# Side-chain replacements in a minibinder against a Sphingomonas UrcA family protein

The target is a UrcA family protein from Sphingomonas.

Target sequence: MRLNAAMLGMMLLSGCGDAPADEPSIRIEVRTIHPPEAPSPTPTPGLPVDVIAFRLKRDECDQLRGEEPTGPARAAALRYGMERTCTGTDAALRALRQRHAGDPAVIAALAGYDDAIE

Starting binder sequence: GLRYLYTEPRPDYREYAFVDARGHVYWFRVRRGDPLPTIIIPEGQPPLSQREARALMREFLRWYRENA

Folding the sequences together gives this model.
């Protein structure tokens, strides 16, 4: 490094690392995903993304289907959640089982889901 | 890096689901009127420090500008 002030890359780099005091906080929420009677999804990094996405939504669907509502507001929320997560799930499962019929890890990952719940 | 899973559109927000290389799941909720997305993690997954949350947010916002 040169001693010349024109070679200030070191000083500029040092300034880039500091966190500003006024940086906004990121809001973080925790979502409860209760295990259903069937096995819970385990996020397995080796599975195809379409299988991961399906299991995430279908496990929420199965969780909501098994919940007893605690009042009218919760019952309405369960109805909305089930519409969001369960619609089309039977066809999606069938398609994934066909698409990945040659992959034993996918076969195992999908084995616990009922064929028809809609 | 984050791997995109799906988008859930709702009338007043959208949620974008991702998984990282360790199998950890993150949802990013984008709501009109909020200055930043909310990060949602499943119960039982390790909590995020603010430093970790900011790193994930930068990665999501890069994806968001390119894909959403």
């Amino acid at each position: 490094m040169r001693l010349n002030a024109a070679m200030l890359g070191m000083m500029l780099l040092s300034g880039c690392g500091d966190a500003p005091a006024d940086e906004p906080s990121i809001r973080i929420e925790v979502r409860t995903i209760h295990p259903p009677e069937a096995p819970s999804p385990t996020p397995t990094p080796g599975l195809p993304v379409d299988v991961i996405a399906f299991r995430l939504k279908r496990d929420e669907c199965d969780q909501l289907r098994g919940e007893e509502p605690t009042g009218p507001a919760r019952a309405a929320a369960l109805r909305y959640g089930m519409e969001r997560t369960c619609t089309g799930t039977d066809a999606a499962l069938r398609a994934l089982r066909q698409r990945h019929a040659g992959d034993p890890a996918v076969i195992a990952a999908l084995a616990g889901y009922d064929d028809a719940i809609e | 890096g984050l791997r995109y899973l799906y988008t859930e559109p709702r009338p007043d927000y959208r949620e974008y689901a991702f998984v990282d290389a360790r199998g950890h799941v993150y949802w990013f909720r984008v709501r009109r009127g909020d200055p930043l997305p909310t990060i949602i993690i499943p119960e039982g997954q390790p909590p995020l420090s603010q430093r970790e949350a900011r790193a994930l947010m930068r990665e999501f916002l890069r994806w968001y500008r390119e894909n959403a």

All structures and binding outcomes are predictions from modeled complexes, not measurements.

## E43→Q

With E43→Q, the binder is predicted to perform like the parent sequence. Either loop residue packs against target V30 and hydrogen-bonds to T32 and the R31 backbone, so these contacts appear not to need a charge. The parent sequence is kept.

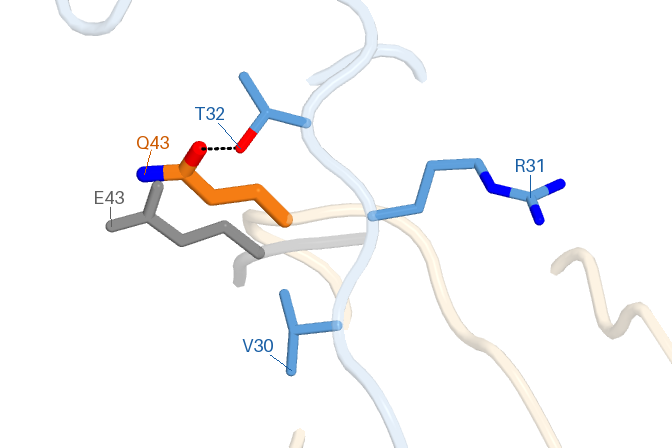
E43→Q beside target V30, R31 and T32, with the old side chain gray, the new one orange and target residues blue. Throughout, dashed lines are the polar contacts of just the one model drawn; the description keeps to bonds found in a majority of the models.

## R10→E

R10→E is computed to be neutral for binding and is not kept. It removes a positive loop residue beside target R84, but the glutamate finds no steady partner. The pose shifts and binder L5 and Y6 lose some packing, possibly offsetting any relief of repulsion.

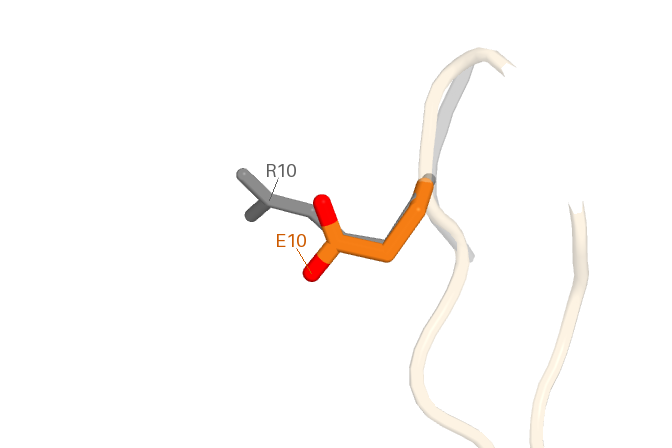
R10→E, with the old binder laid onto the new pose and no target residue close enough to draw.

## R54→H

Should the binder carry R54→H, its predicted affinity holds steady. In the helix, histidine still packs against target E23 and I26 and hydrogen-bonds to the P24 backbone. The lost salt bridge to E23 seems dispensable. The parent sequence stays.

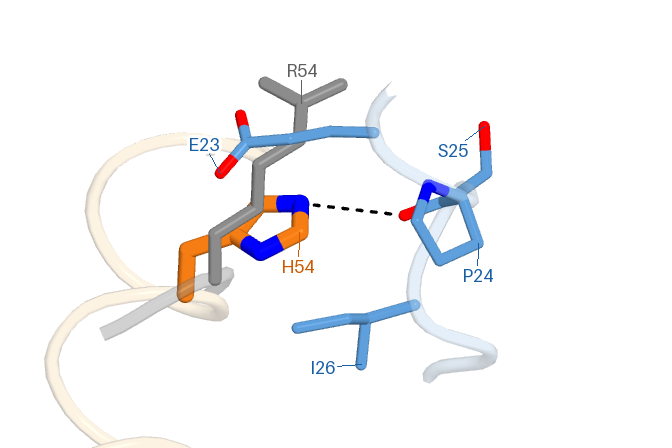
R54→H near target E23, P24, S25 and I26.

## G23→I/Q50→V

G23→I/Q50→V makes the modeled binder less sticky toward the target and is dropped. No reliable pose emerges. Isoleucine may crowd target P43 and P45, which the glycine only grazes, while valine cannot reproduce the side-chain hydrogen bond from binder Q50 to the target I26 backbone. Either could be responsible.

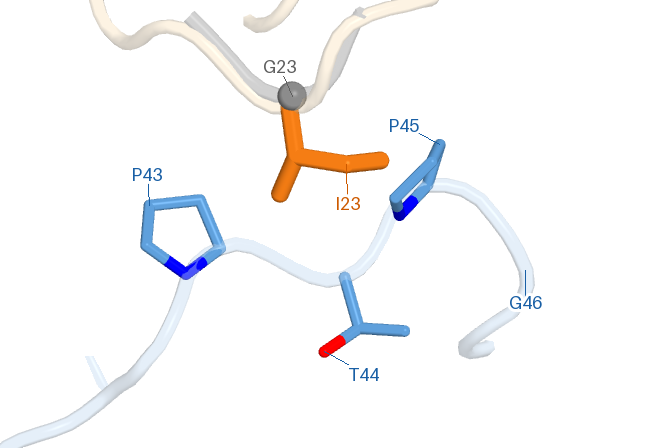
G23→I near target P43, T44, P45 and G46, with the candidate laid onto the parent pose.

## R29→N/I41→E

The R29→N/I41→E candidate is predicted to underperform the parent sequence, and its placement is uncertain. Asparagine cannot replace the salt bridge from binder R29 to target E29. Glutamate puts a charge where binder I41 packs against target V30, in a strand paired with the target backbone. Both are plausible costs, and neither replacement is kept.

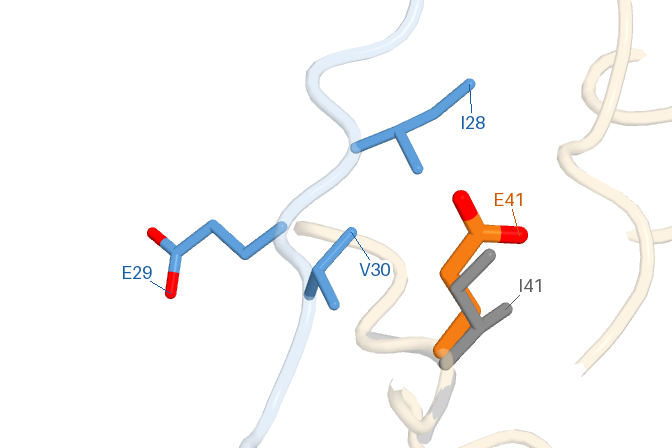
I41→E near target I28, E29 and V30, with the candidate laid onto the parent pose.

## R54→Y

For R54→Y, the computed verdict is neutral. Tyrosine preserves the contacts with target P24 and I26 but leaves E23, again suggesting an optional salt bridge. Elsewhere, binder D34 gains a salt bridge to target R27, while packing on target L56 diminishes. The parent sequence is unchanged.

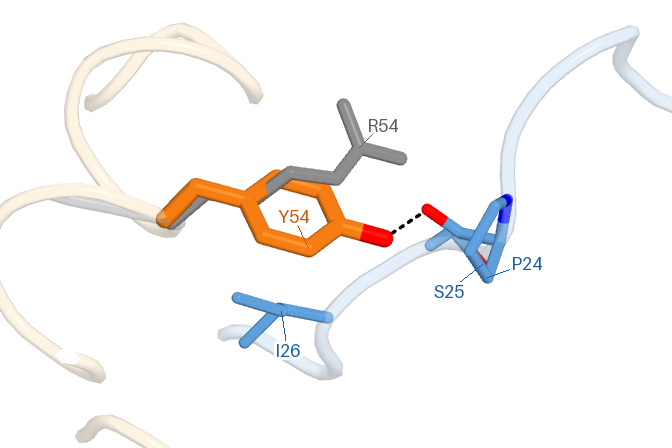
R54→Y near target P24, S25 and I26, with the old binder laid onto the new pose.

## E8→D/A21→D

With E8→D/A21→D, predicted affinity rises sharply, and this candidate becomes the parent sequence. The shorter acid in the first strand keeps the salt bridge to target R84, and loop residue 21 still only brushes target P45. Binder L5 and V19 gain packing on target A53 and I52, respectively. Closer seating may help, but neither replacement can be credited alone.

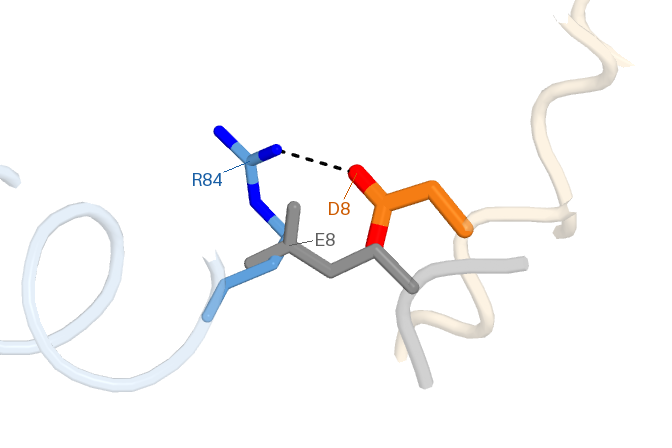
E8→D beside target R84.

## P42→L

In the model, P42→L renders the binder stickier and is carried forward. Proline scarcely touches target V30 and R31, whereas leucine packs against I33, and neighboring binder E43 adds packing on target T32. A medium-sized hydrophobic side chain probably suits this end of the paired strand.

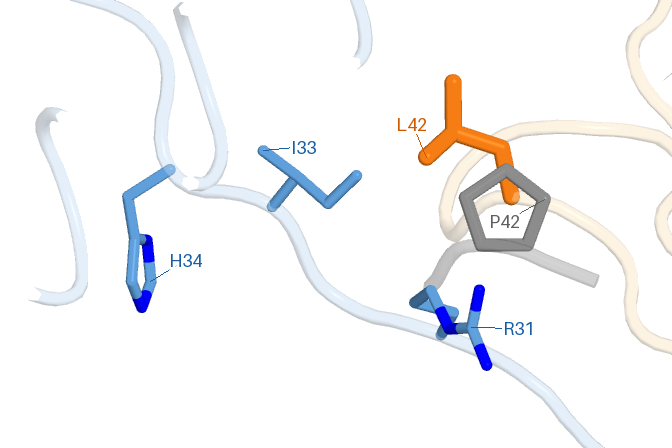
P42→L near target R31, I33 and H34.

## D8→E/R10→G

Carrying D8→E/R10→G, the binder is expected to fall behind the parent sequence, which is retained. E8 forms salt bridges with target K57 and R84. Glycine removes the repulsion from target R31 and R84 but also the packing on R84, and binder V19 leaves target I52. Lost packing or a looser loop may outweigh the better charge pairing.

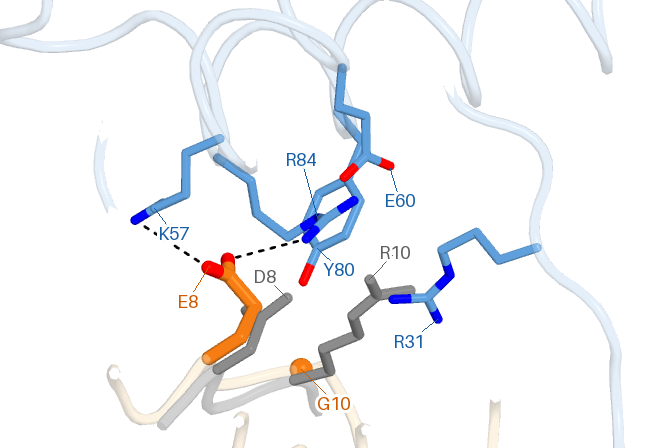
D8→E/R10→G near target R31, K57, E60, Y80 and R84.

## Q50→E/Y64→L

Q50→E/Y64→L is predicted to be strongly destabilizing for binding and is discarded. In the parent helix, Q50 packs on target S25 and I26 and hydrogen-bonds to the I26 backbone, while Y64 hydrogen-bonds to the target M1 backbone and packs on R2 and L3. Neither new residue holds a steady contact. Both lack the original side-chain hydrogen-bond donor, which may loosen the helix from the target.

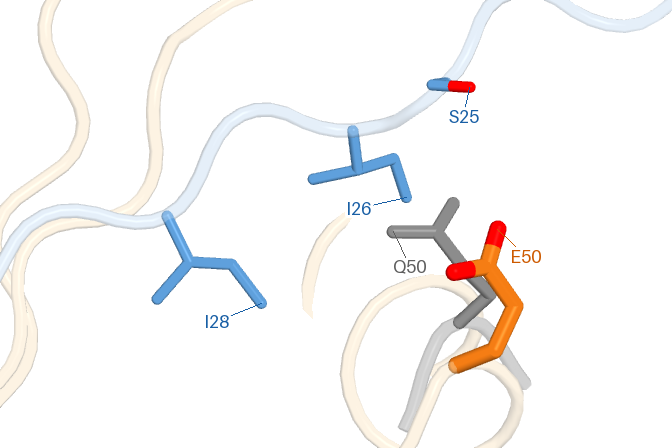
Q50→E near target S25, I26 and I28.

## R10→E/E43→Q

Should the binder carry R10→E/E43→Q, its affinity is predicted to rise, and both replacements enter the parent sequence. E10 turns repulsion from target R84 into a salt bridge and packs against and hydrogen-bonds to Y80. Binder D8 also reaches target K57, while Q43 keeps the glutamate's contacts. Each replacement was neutral alone in the starting binder, so the gain seems to depend on their combination or on the intervening changes.

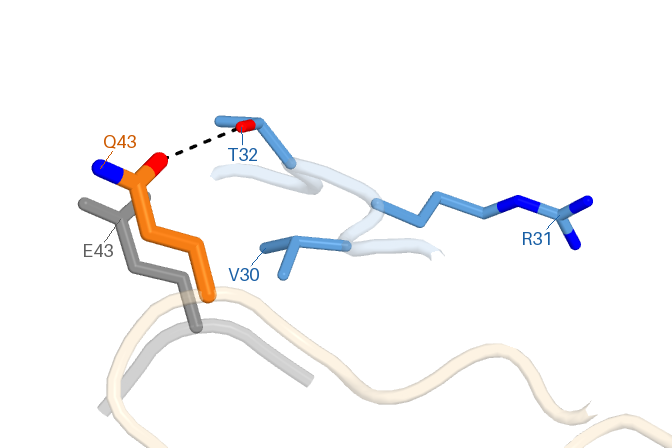
E43→Q beside target V30, R31 and T32.

## Y4→R/D21→Q

Y4→R/D21→Q leaves the modeled binder far less sticky and is not adopted. The old residues only skim target V49 and P45, and the new ones have no steady partners. The pose shifts, pulling binder R3 off target P45 and V49, and binder L5 off V49. The added net positive charge may disturb this strand's seating indirectly.

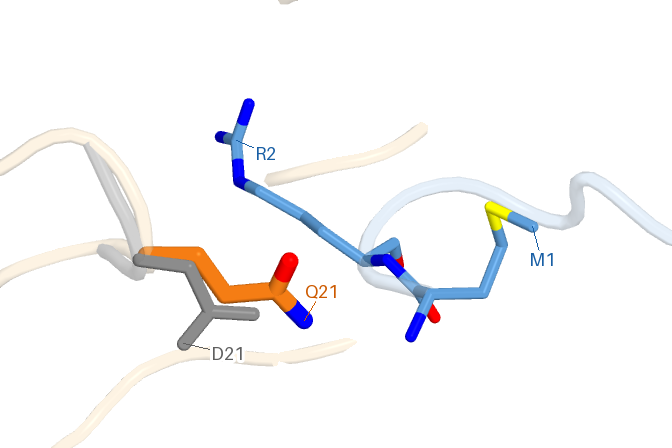
D21→Q near target M1 and R2, with the old binder laid onto the new pose.

## I41→L/L42→V

The I41→L/L42→V candidate is predicted to fall far short of the parent sequence, which stays. L41 keeps the backbone pairing but packs on target I28 instead of V30, and V42 still touches I33. The pose shifts, and binder R3 and L5 lose their hold on target V49. Side-chain shape here may influence how the whole binder sits.

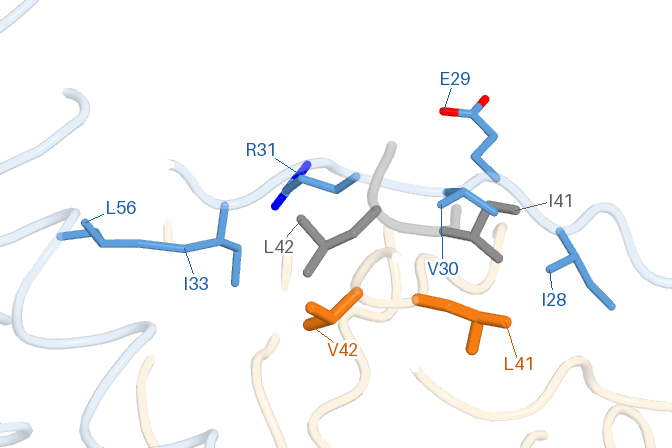
I41→L/L42→V near target I28, E29, V30, R31, I33 and L56.

## L42→Y

L42→Y is computed to be strongly destabilizing for binding and is set aside. Tyrosine keeps leucine's contact with target I33 and adds S40 and L56. The contacts do not explain the loss, although the larger, more polar ring may fit poorly.

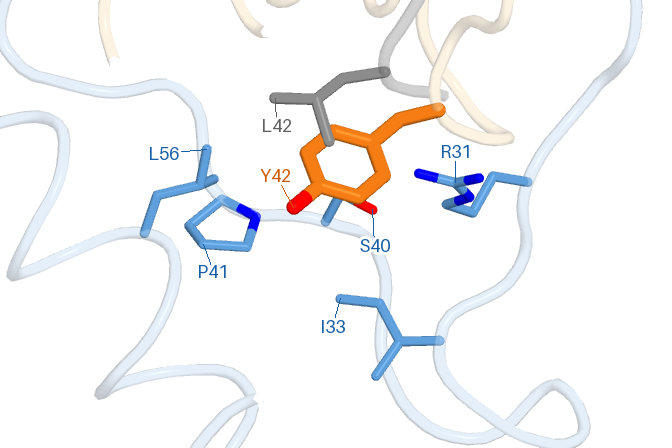
L42→Y near target R31, I33, S40, P41 and L56.

## I41→M

With I41→M, expected affinity holds steady, and the parent sequence is retained. Methionine preserves the backbone hydrogen bonds to target E29 and R31 and trades packing on V30 for I28. Leucine makes the same trade, so that switch alone is unlikely to explain the I41→L/L42→V result.

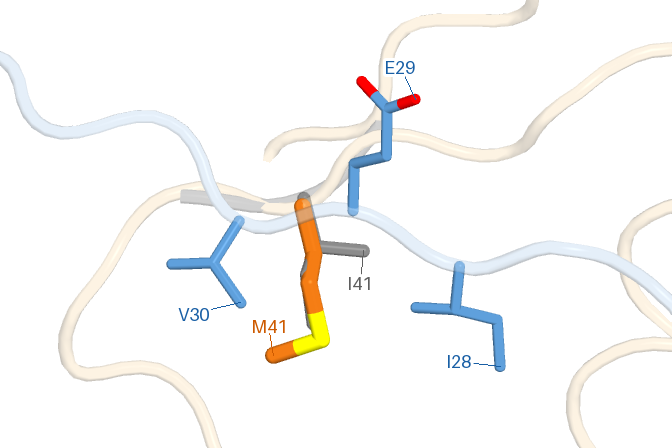
I41→M near target I28, E29 and V30.

## V19→S/R58→Q

In the model, V19→S/R58→Q makes the binder much less sticky and is dropped. V19 lightly touches target T44 and I52, whereas serine has no steady contact, and neither has either residue at helix position 58. The pose shifts, with binder R3 leaving target P45 and V49, and binder L5 leaving target I52. Valine may support the binder's sheet, but its effect is not isolated.

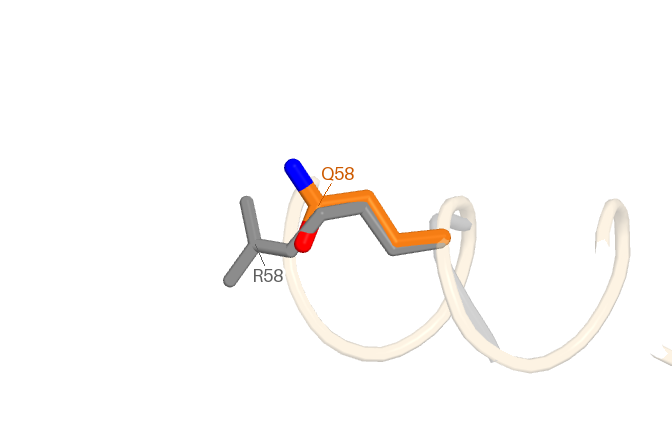
R58→Q, with the old binder laid onto the new pose and no target residue close enough to draw.

## What the target wants from a binder

The best design carries E8→D/R10→E/A21→D/P42→L/E43→Q. It is predicted to bind far better than the starting binder, with a confidently modeled interface.

Final binder sequence: GLRYLYTDPEPDYREYAFVDDRGHVYWFRVRRGDPLPTIIILQGQPPLSQREARALMREFLRWYRENA

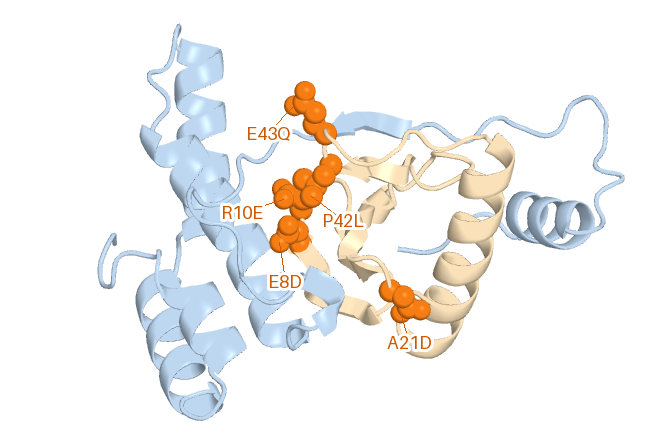
The final complex, with the target pale blue, the binder pale orange and side chains that differ from the start as orange spheres.

The predictions favor a binder strand, I39 to Q43, that pairs with the target backbone from R27 to R31. Isoleucine or methionine suits binder position 41, and leucine at 42 covers target I33. Binder R3, L5, Y6 and W27 supply packing along the target helix from V49 to K57.

Acids at binder positions 8 and 10 complement target K57 and R84 in the final pose, with aspartate at 21 accompanying the largest gain. In the binder helix, the predictions favor keeping Q50 against target I26, while position 54 accepts arginine, histidine or tyrosine.

The models disfavor tyrosine at binder position 42. Paired replacements also suggest caution with bulk at 23, charge at 41, loss of Q50 or Y64, and changes at 4, 19 or 21 that may unseat the first strand.